Scientist: A strand phenylalanine, with a tryptophan nearby, marks this site on a PemK-like, MazF-like toxin from Halobacteria.

The target is: MTRGQLPNRIRRGDVVWVEDPFGFDASDGTDDPDDHPYVIISTDAHPFHGTEYLAMLITTTERDEAIGVQDTDWEYGSLSKPSYISPWTVVTVKDSALFGYQGQLEPIVVDTAVEQLPPYVGL

The starting nanobody, numbered sequentially like the target, is: QVQLQESGGGLVQAGGSLRLSCAASGSDISNDVVGWYRQAPGKQRELVAVIQDWWIRYADSVKGRFTISRDNAKNTVYLQMDSLRPEDTAVYYCNAFVPGENPERYWGQGTQVTVSS

Structure prediction before any mutation:
């Protein structure tokens, strides 16, 4: 079976590439946050699921607070550089801004990342 | 370094059809994400269609009328545009993107599509 067997349905754990919502005139190649992958953390309980999702940024920057993504953490797909989920960087991504699919992370690593968020918001 | 060349744009009557081509040179794009984008005067660029292996997505405004496809032997991606409407008038751009550790986007120069009523 090919990568991403679910036909266009986005689900928790999917790692995707997202367009910069400020569009075509953004600085090309010099300050480029729209070229980072994001892991989807929301479920179909999201009130706008299918149109919008909550996601966490993935970078190559190692930090004690970040959740390292190991090769064994992928259900399918991969990133070849050491990659880290940033639980403090939560964004809404629009379905219309998705332009690439990287794979899907196993639930346990997504759970680990999401479990870091409550202290950041006072819980 | 990949270079993308769009062709197939032009003037067409409403209800007509056009087929855009995005031919790549300099590198094989068969494993890349390839997308068609459009920008109408006074509007922001929008994603029209994207193909990544079996993963194909369309903007709601073109679903059922446009079809993206890939011919890896020719290193070319197509956008078949049927049932064209005046609101499809825009410059159409091809983009190739390599997801993963070295995310690079490559843009073509654009091709004008004008749909007259």
């Amino acid at each position: 079976m090919t990568r991403g067997q679910l036909p266009n349905r986005i689900r928790r754990g999917d790692v995707v590439w997202v367009e910069d919502p400020f569009g075509f005139d953004a600085s090309d190649g010099t300050d480029d946050p729209d070229d980072h992958p994001y892991v989807i953390i929301s479920t179909d309980a999201h009130p706008f699921h299918g149109t919008e999702y909550l996601a966490m940024l993935i970078t190559t920057t190692e930090r004690d607070e970040a959740i390292g993504v190991q090769d064994t953490d992928w259900e399918y797909g991969s990133l070849s550089k050491p990659s880290y989920i940033s639980p403090w960087t939560v964004v809404t991504v629009k379905d219309s801004a998705l332009f690439g699919y990287q794979g899907q992370l196993e639930p346990i690593v997504v759970d680990t990342a999401v479990e870091q968020l409550p202290p950041y918001v006072g819980l | 370094q990949v270079q993308l060349q769009e062709s197939g744009g032009g003037l067409v009557q409403a209800g007509g059809s056009l087929r855009l081509s995005c031919a790549a040179s300099g590198s094989d794009i068969s494993n890349d994400v390839v997308g068609w984008y459009r920008q109408a005067p006074g509007k922001q660029r929008e994603l029209v269609a994207v193909i990544q292996d079996w993963w194909i997505r369309y903007a709601d405004s073109v679903k059922g009328r446009f079809t993206i496809s890939r011919d890896n032997a020719k290193n070319t991606v197509y956008l078949q545009m049927d049932s064209l409407r005046p609101e499809d008038t825009a410059v159409y751009y091809c983009n190739a993107f390599v997801p993963g550790e070295n995310p690079e986007r490559y843009w073509g120069q654009g091709t004008q599509v004008t749909v007259s009523s």

Colleague: Those are the target's F99 and W17. Every structure and outcome here is computed, not measured.

Scientist: The first round mutates the nanobody with D32Y, W55F and P99Q. W55 in CDR2 lies against target F99, G100 and Y101, P99 in CDR3 grazes W17 and Q102, and D32 in CDR1 has no steady partner.

Colleague: It comes out far behind in the prediction. No reliable pose emerges, so contacts cannot explain why.

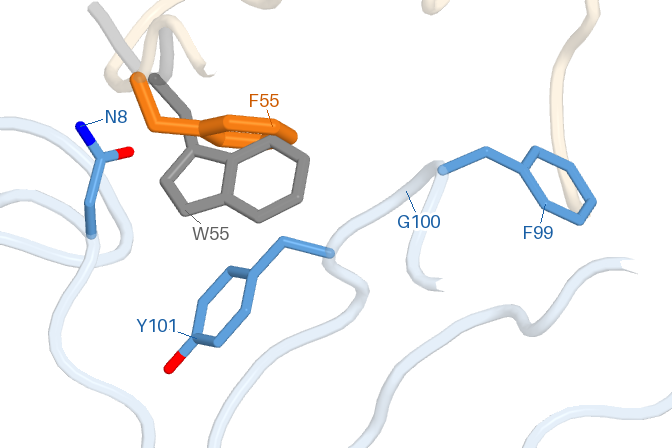
W55F near target F99, G100 and Y101, with old side chains gray, new ones orange and target residues blue. Throughout, dashed lines are the polar contacts of just the one model drawn; only those that persist from model to model count as bonds in the text.

Scientist: What about Q52F, I56D and P103V? Q52 hydrogen-bonds to target Y101's backbone, P103 rests on W17, and I56 lacks steady contacts.

Colleague: The modelled interface deteriorates sharply, leaving no convincing pose. Phenylalanine cannot make glutamine's hydrogen bond, which may contribute.

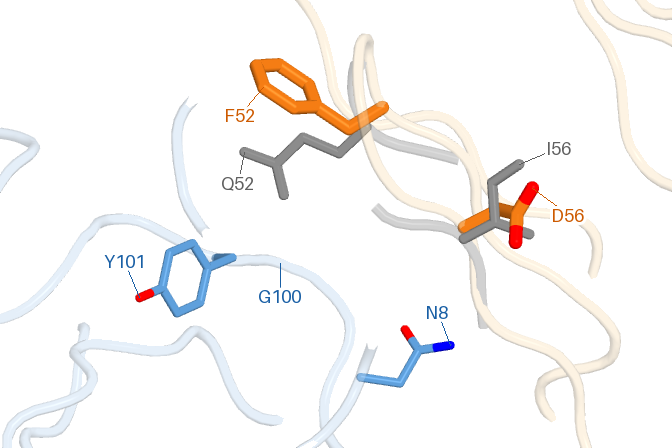
Q52F and I56D near target N8 and Y101.

Scientist: And P99Q with E101D? P99 brushes target W17 and Q102, while E101 hydrogen-bonds to S80 and leans on K81.

Colleague: The pair is predicted to stabilize the complex and becomes the best design so far. Q99 hydrogen-bonds to target Q102, although the nanobody's G100 stops doing so. D101 keeps a bond to S80 and adds backbone bonds to S80 and K81. These polar links probably help, but the credit is shared.

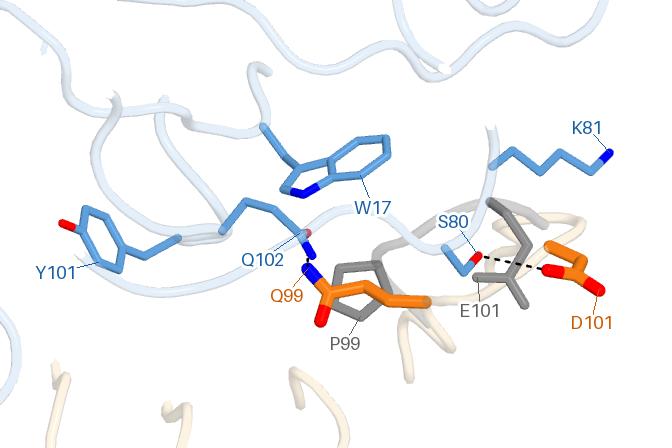
E101D and P99Q with target S80, K81 and Q102.

Scientist: On that design, how do D32Y, V33P, W55F and N102Y fare? V33 touches target G100, and N102 hydrogen-bonds to K81. W55 now covers L6 and L98 through Y101, and bonds to P7's backbone.

Colleague: They fall far behind in the prediction, with no dependable pose to single out a cause.

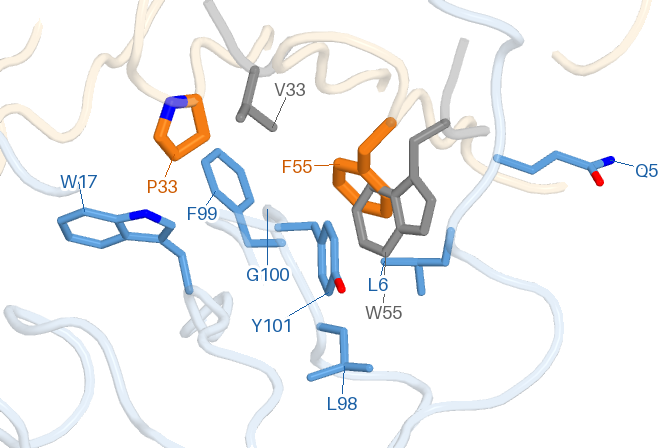
W55F and V33P near target F99, G100 and Y101.

Scientist: V33I and D101N? V33 sits on target G100, and D101 bonds to S80 and K81.

Colleague: The modelled interface deteriorates. I33 still meets target G100, and the nanobody's R105 gains a salt bridge to D35. N101 keeps only its backbone bonds, so losing the side-chain bond to S80 may be the cost.

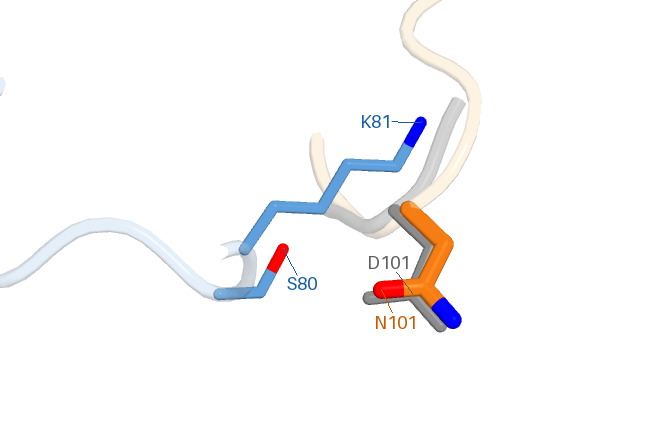
D101N with target S80 and K81.

Scientist: W55F, F97L and D101E? W55 covers the target strand, D101 holds S80 and K81, and F97 in CDR3 contacts W17 and F99.

Colleague: These are predicted to destabilize the complex severely, and the pose becomes uncertain. Leucine may fill the space against those target rings less well.

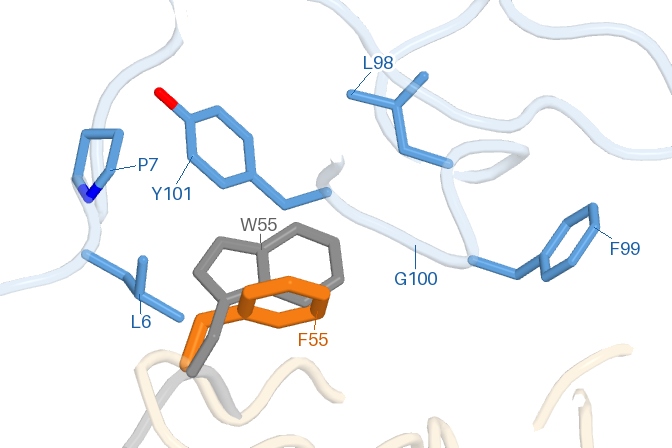
W55F near target L6, F99 and Y101.

Scientist: Q52F with Q99S? The glutamines hydrogen-bond to target Y101 and Q102, respectively.

Colleague: The prediction puts this far behind, without a trustworthy pose. Phenylalanine cannot form the first bond, and serine may be too short for the second.

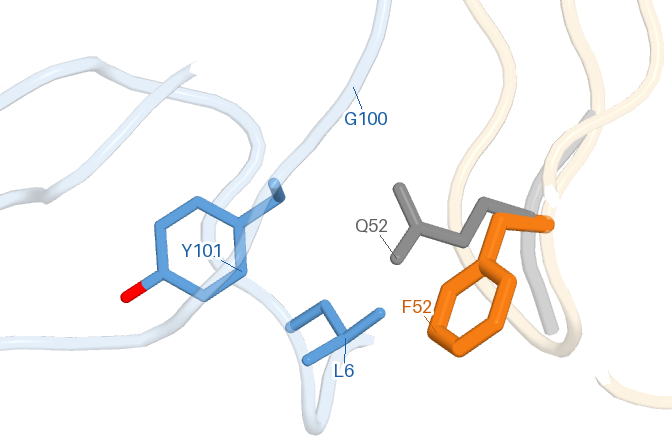
Q52F near target G100 and Y101.

Scientist: V33E, Q52E and P103G? The old residues touch target G100, Y101 and W17, in that order.

Colleague: The modelled interface deteriorates badly, and no clear pose remains. Charges beside a largely nonpolar strand could be costly, as could glycine's flexibility.

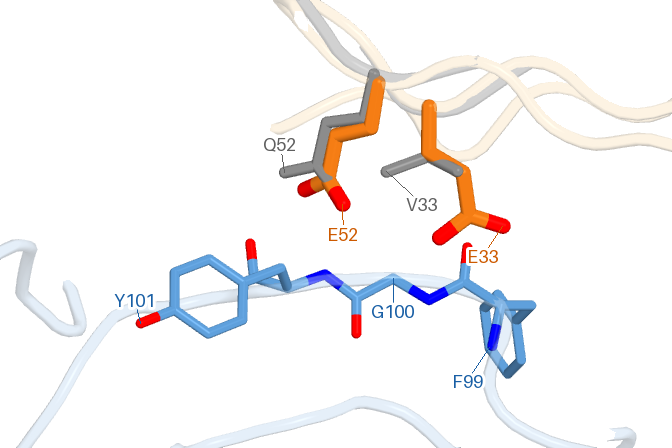
Q52E and V33E near target F99, G100 and Y101.

Scientist: I29T, V33P and W55F? I29 in CDR1 has no steady partner, V33 meets target G100, and W55 spans L6, P7 and the strand.

Colleague: This comes out ahead in the prediction and is carried forward. T29 stays free, P33 reaches target F99 as well as G100, and F55 keeps L98 through Y101 while releasing L6 and P7. The nanobody's R57 gains a bond to N8's backbone, perhaps helped by the smaller ring nearby. V33P and W55F also appear in round four, so their effect seems to depend on the accompanying mutations.

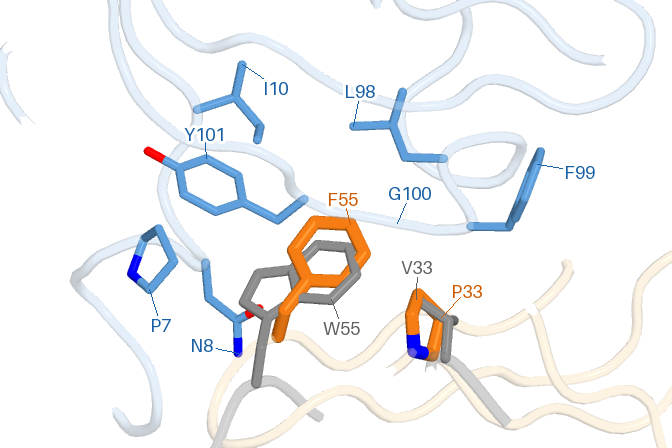
W55F and V33P with target N8, F99 and G100.

Scientist: From there, D53G and D101E? D53 in CDR2 has no steady contact, and D101 bonds to target S80 through backbone and side chain.

Colleague: The pair is predicted to destabilize the complex. E101 trades S80 for a backbone bond to K81, and Q99 loses a bond to target Y101. Those losses may matter, or glycine may loosen CDR2.

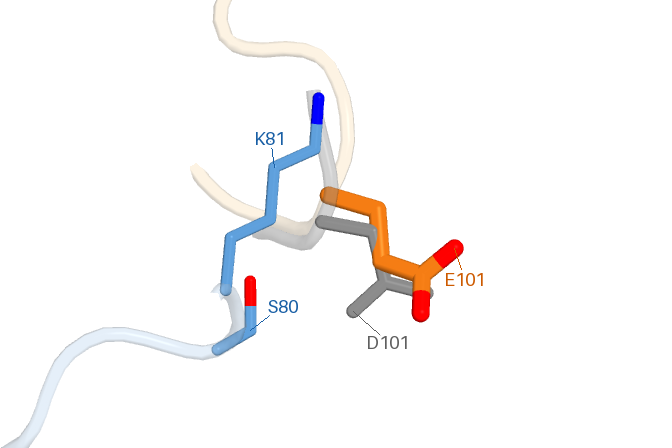
D101E with target S80 and K81.

Scientist: D32Y, D101E and N102D? D32 is unengaged, D101 holds target S80, and N102 bonds to K81.

Colleague: They finish far behind in the prediction. The pose shifts: Y32 only grazes target S80, E101 brushes T60, and D102 has no steady partner. Losing the CDR3 attachment at S80 and K81 may explain it.

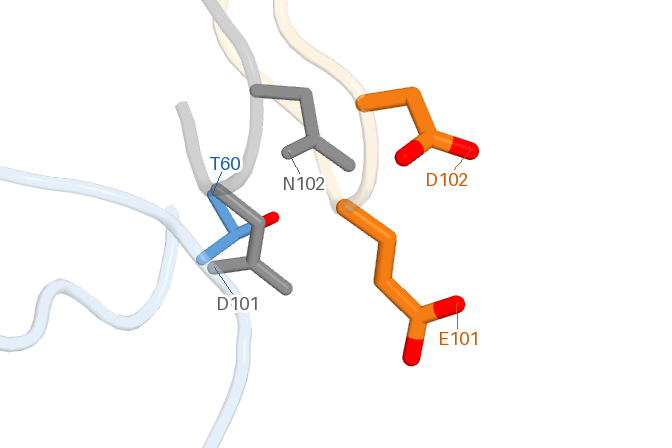
D101E and N102D with target T60.

Scientist: V50I and F55L, both in CDR2? V50 touches target F99, and F55 covers L98 through Y101.

Colleague: The modelled interface deteriorates greatly, with no credible pose. Leucine lacks the flat ring, and isoleucine might crowd target F99.

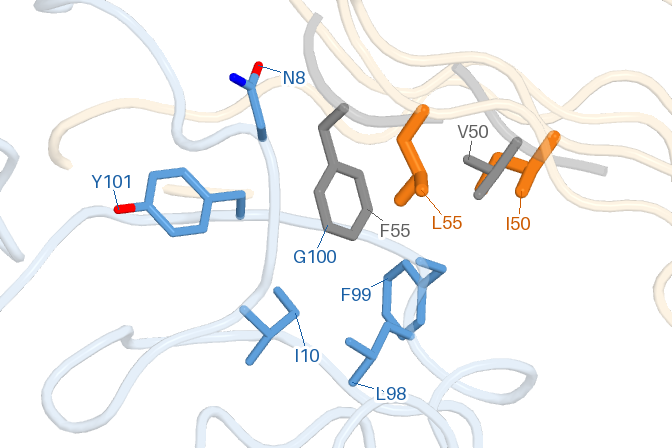
F55L and V50I near target L98, F99 and Y101.

Scientist: R57K, D101S and N102D? R57 in CDR2 forms a salt bridge with target D95 and hydrogen-bonds to N8. D101 and N102 hold S80 and K81.

Colleague: Strong destabilization is predicted, and no pose is reliable. Lysine keeps the charge but probably cannot reproduce arginine's spread of hydrogen bonds, though the other mutations may contribute.

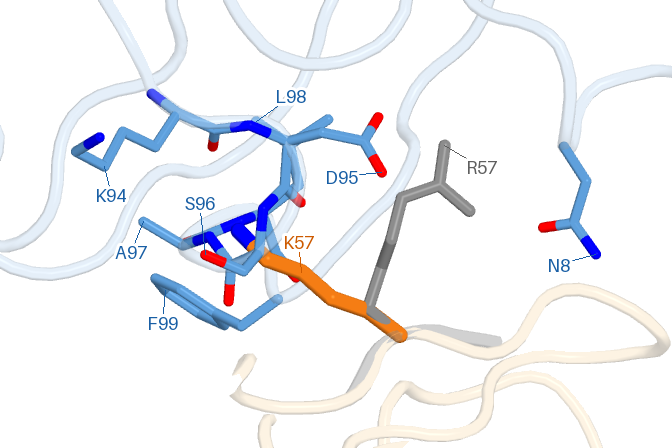
R57K near target N8 and D95.

Scientist: D32Y, V98D, D101E and N102Y? D32 and CDR3's V98 lack steady partners, while D101 and N102 bond to target S80 and K81.

Colleague: The modelled interface improves, making this the best design so far. Y32 and D98 stay free, E101 and Y102 both lie against target K81, and Q99 gains packing on W17 and Q102. Compared with round eleven, only positions 98 and 102 differ. Tyrosine against lysine's long hydrocarbon chain is a plausible benefit, but V98D may also matter.

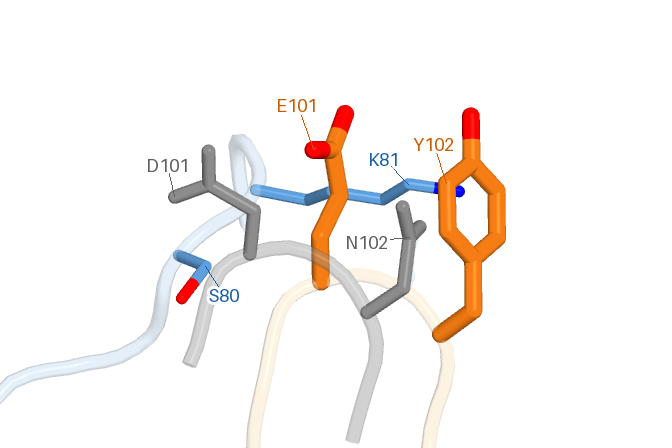
D101E and N102Y with target S80 and K81.

Scientist: On that background, Y58M, Q99W and P103N? Y58 in CDR2 grazes target S96, P103 rests on W17, and Q99 touches W17 and bonds to Y101 and Q102.

Colleague: This lands far behind in the prediction. W99 keeps the packing but loses both hydrogen bonds, N103 only skims target W17 and K81, and M58 has no steady contact. The added bulk apparently cannot offset those losses.

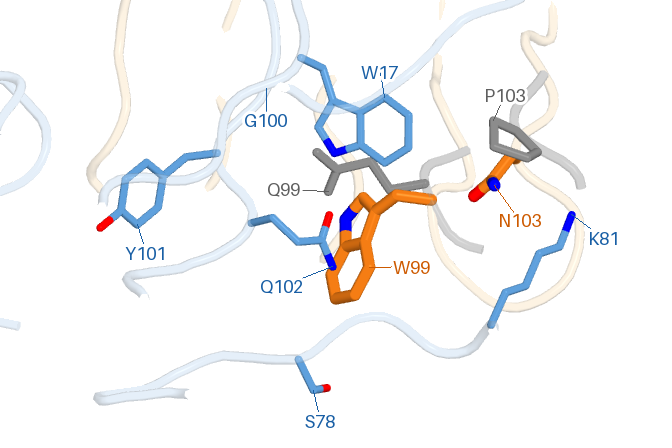
Q99W and P103N with target W17, Y101 and Q102.

Scientist: Q52W and A59L? Q52 bonds to target Y101's backbone, and A59 in CDR2 brushes S96.

Colleague: They are predicted to destabilize the complex heavily. W52 touches target L6 and Y101 without the hydrogen bond, and L59 has no steady partner. F55 loses target F99 and G100, suggesting that the large ring displaces it.

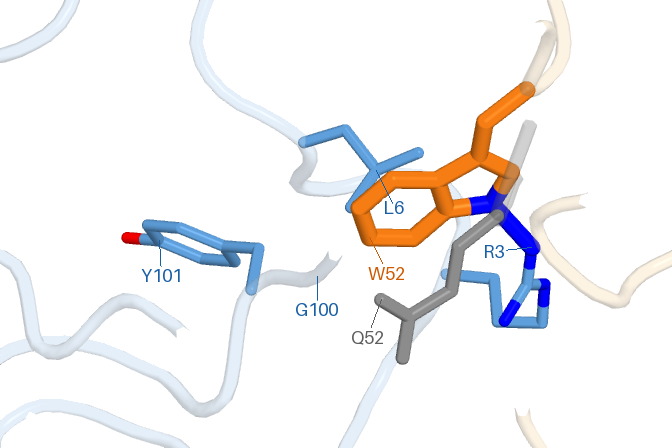
Q52W with target L6 and Y101.

Scientist: Which design is best overall?

Colleague: Round fourteen's, which comes out far ahead of the start in the prediction, with a confident interface. It carries I29T, D32Y, V33P, W55F, V98D, P99Q and N102Y, with position 101 back to glutamate.

Its sequence is: QVQLQESGGGLVQAGGSLRLSCAASGSDTSNYPVGWYRQAPGKQRELVAVIQDWFIRYADSVKGRFTISRDNAKNTVYLQMDSLRPEDTAVYYCNAFDQGEYPERYWGQGTQVTVSS

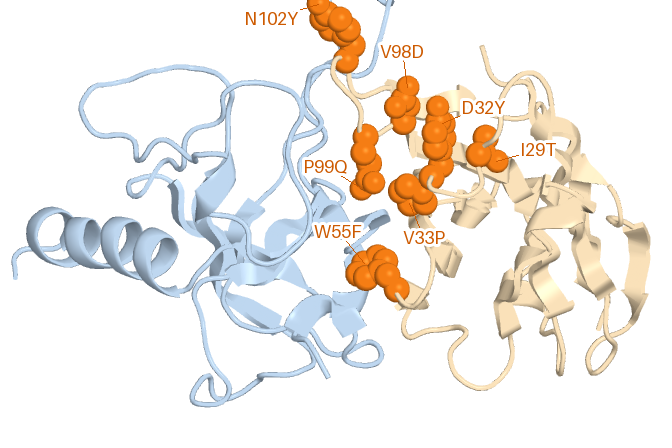
The final complex, with the target pale blue, the nanobody pale orange and changed side chains as orange spheres.

Scientist: So what does this target want?

Colleague: The predictions favor nonpolar cover for its strand and W17, from the nanobody's P33, V50, F97, P103 and an aromatic at 55. They favor glutamines at 52 and 99, bonding to target Y101 and Q102. Around the edges, R57 pairs with target D95 and N8, R105 with E19 and D35, and framework Y37 with E19, while E101 and Y102 lie against K81.

They disfavor replacing either glutamine, trading the rings at 55 or 97 for leucine, and removing P103 or R57. Those mutations all come in combinations, so each warning is an inference.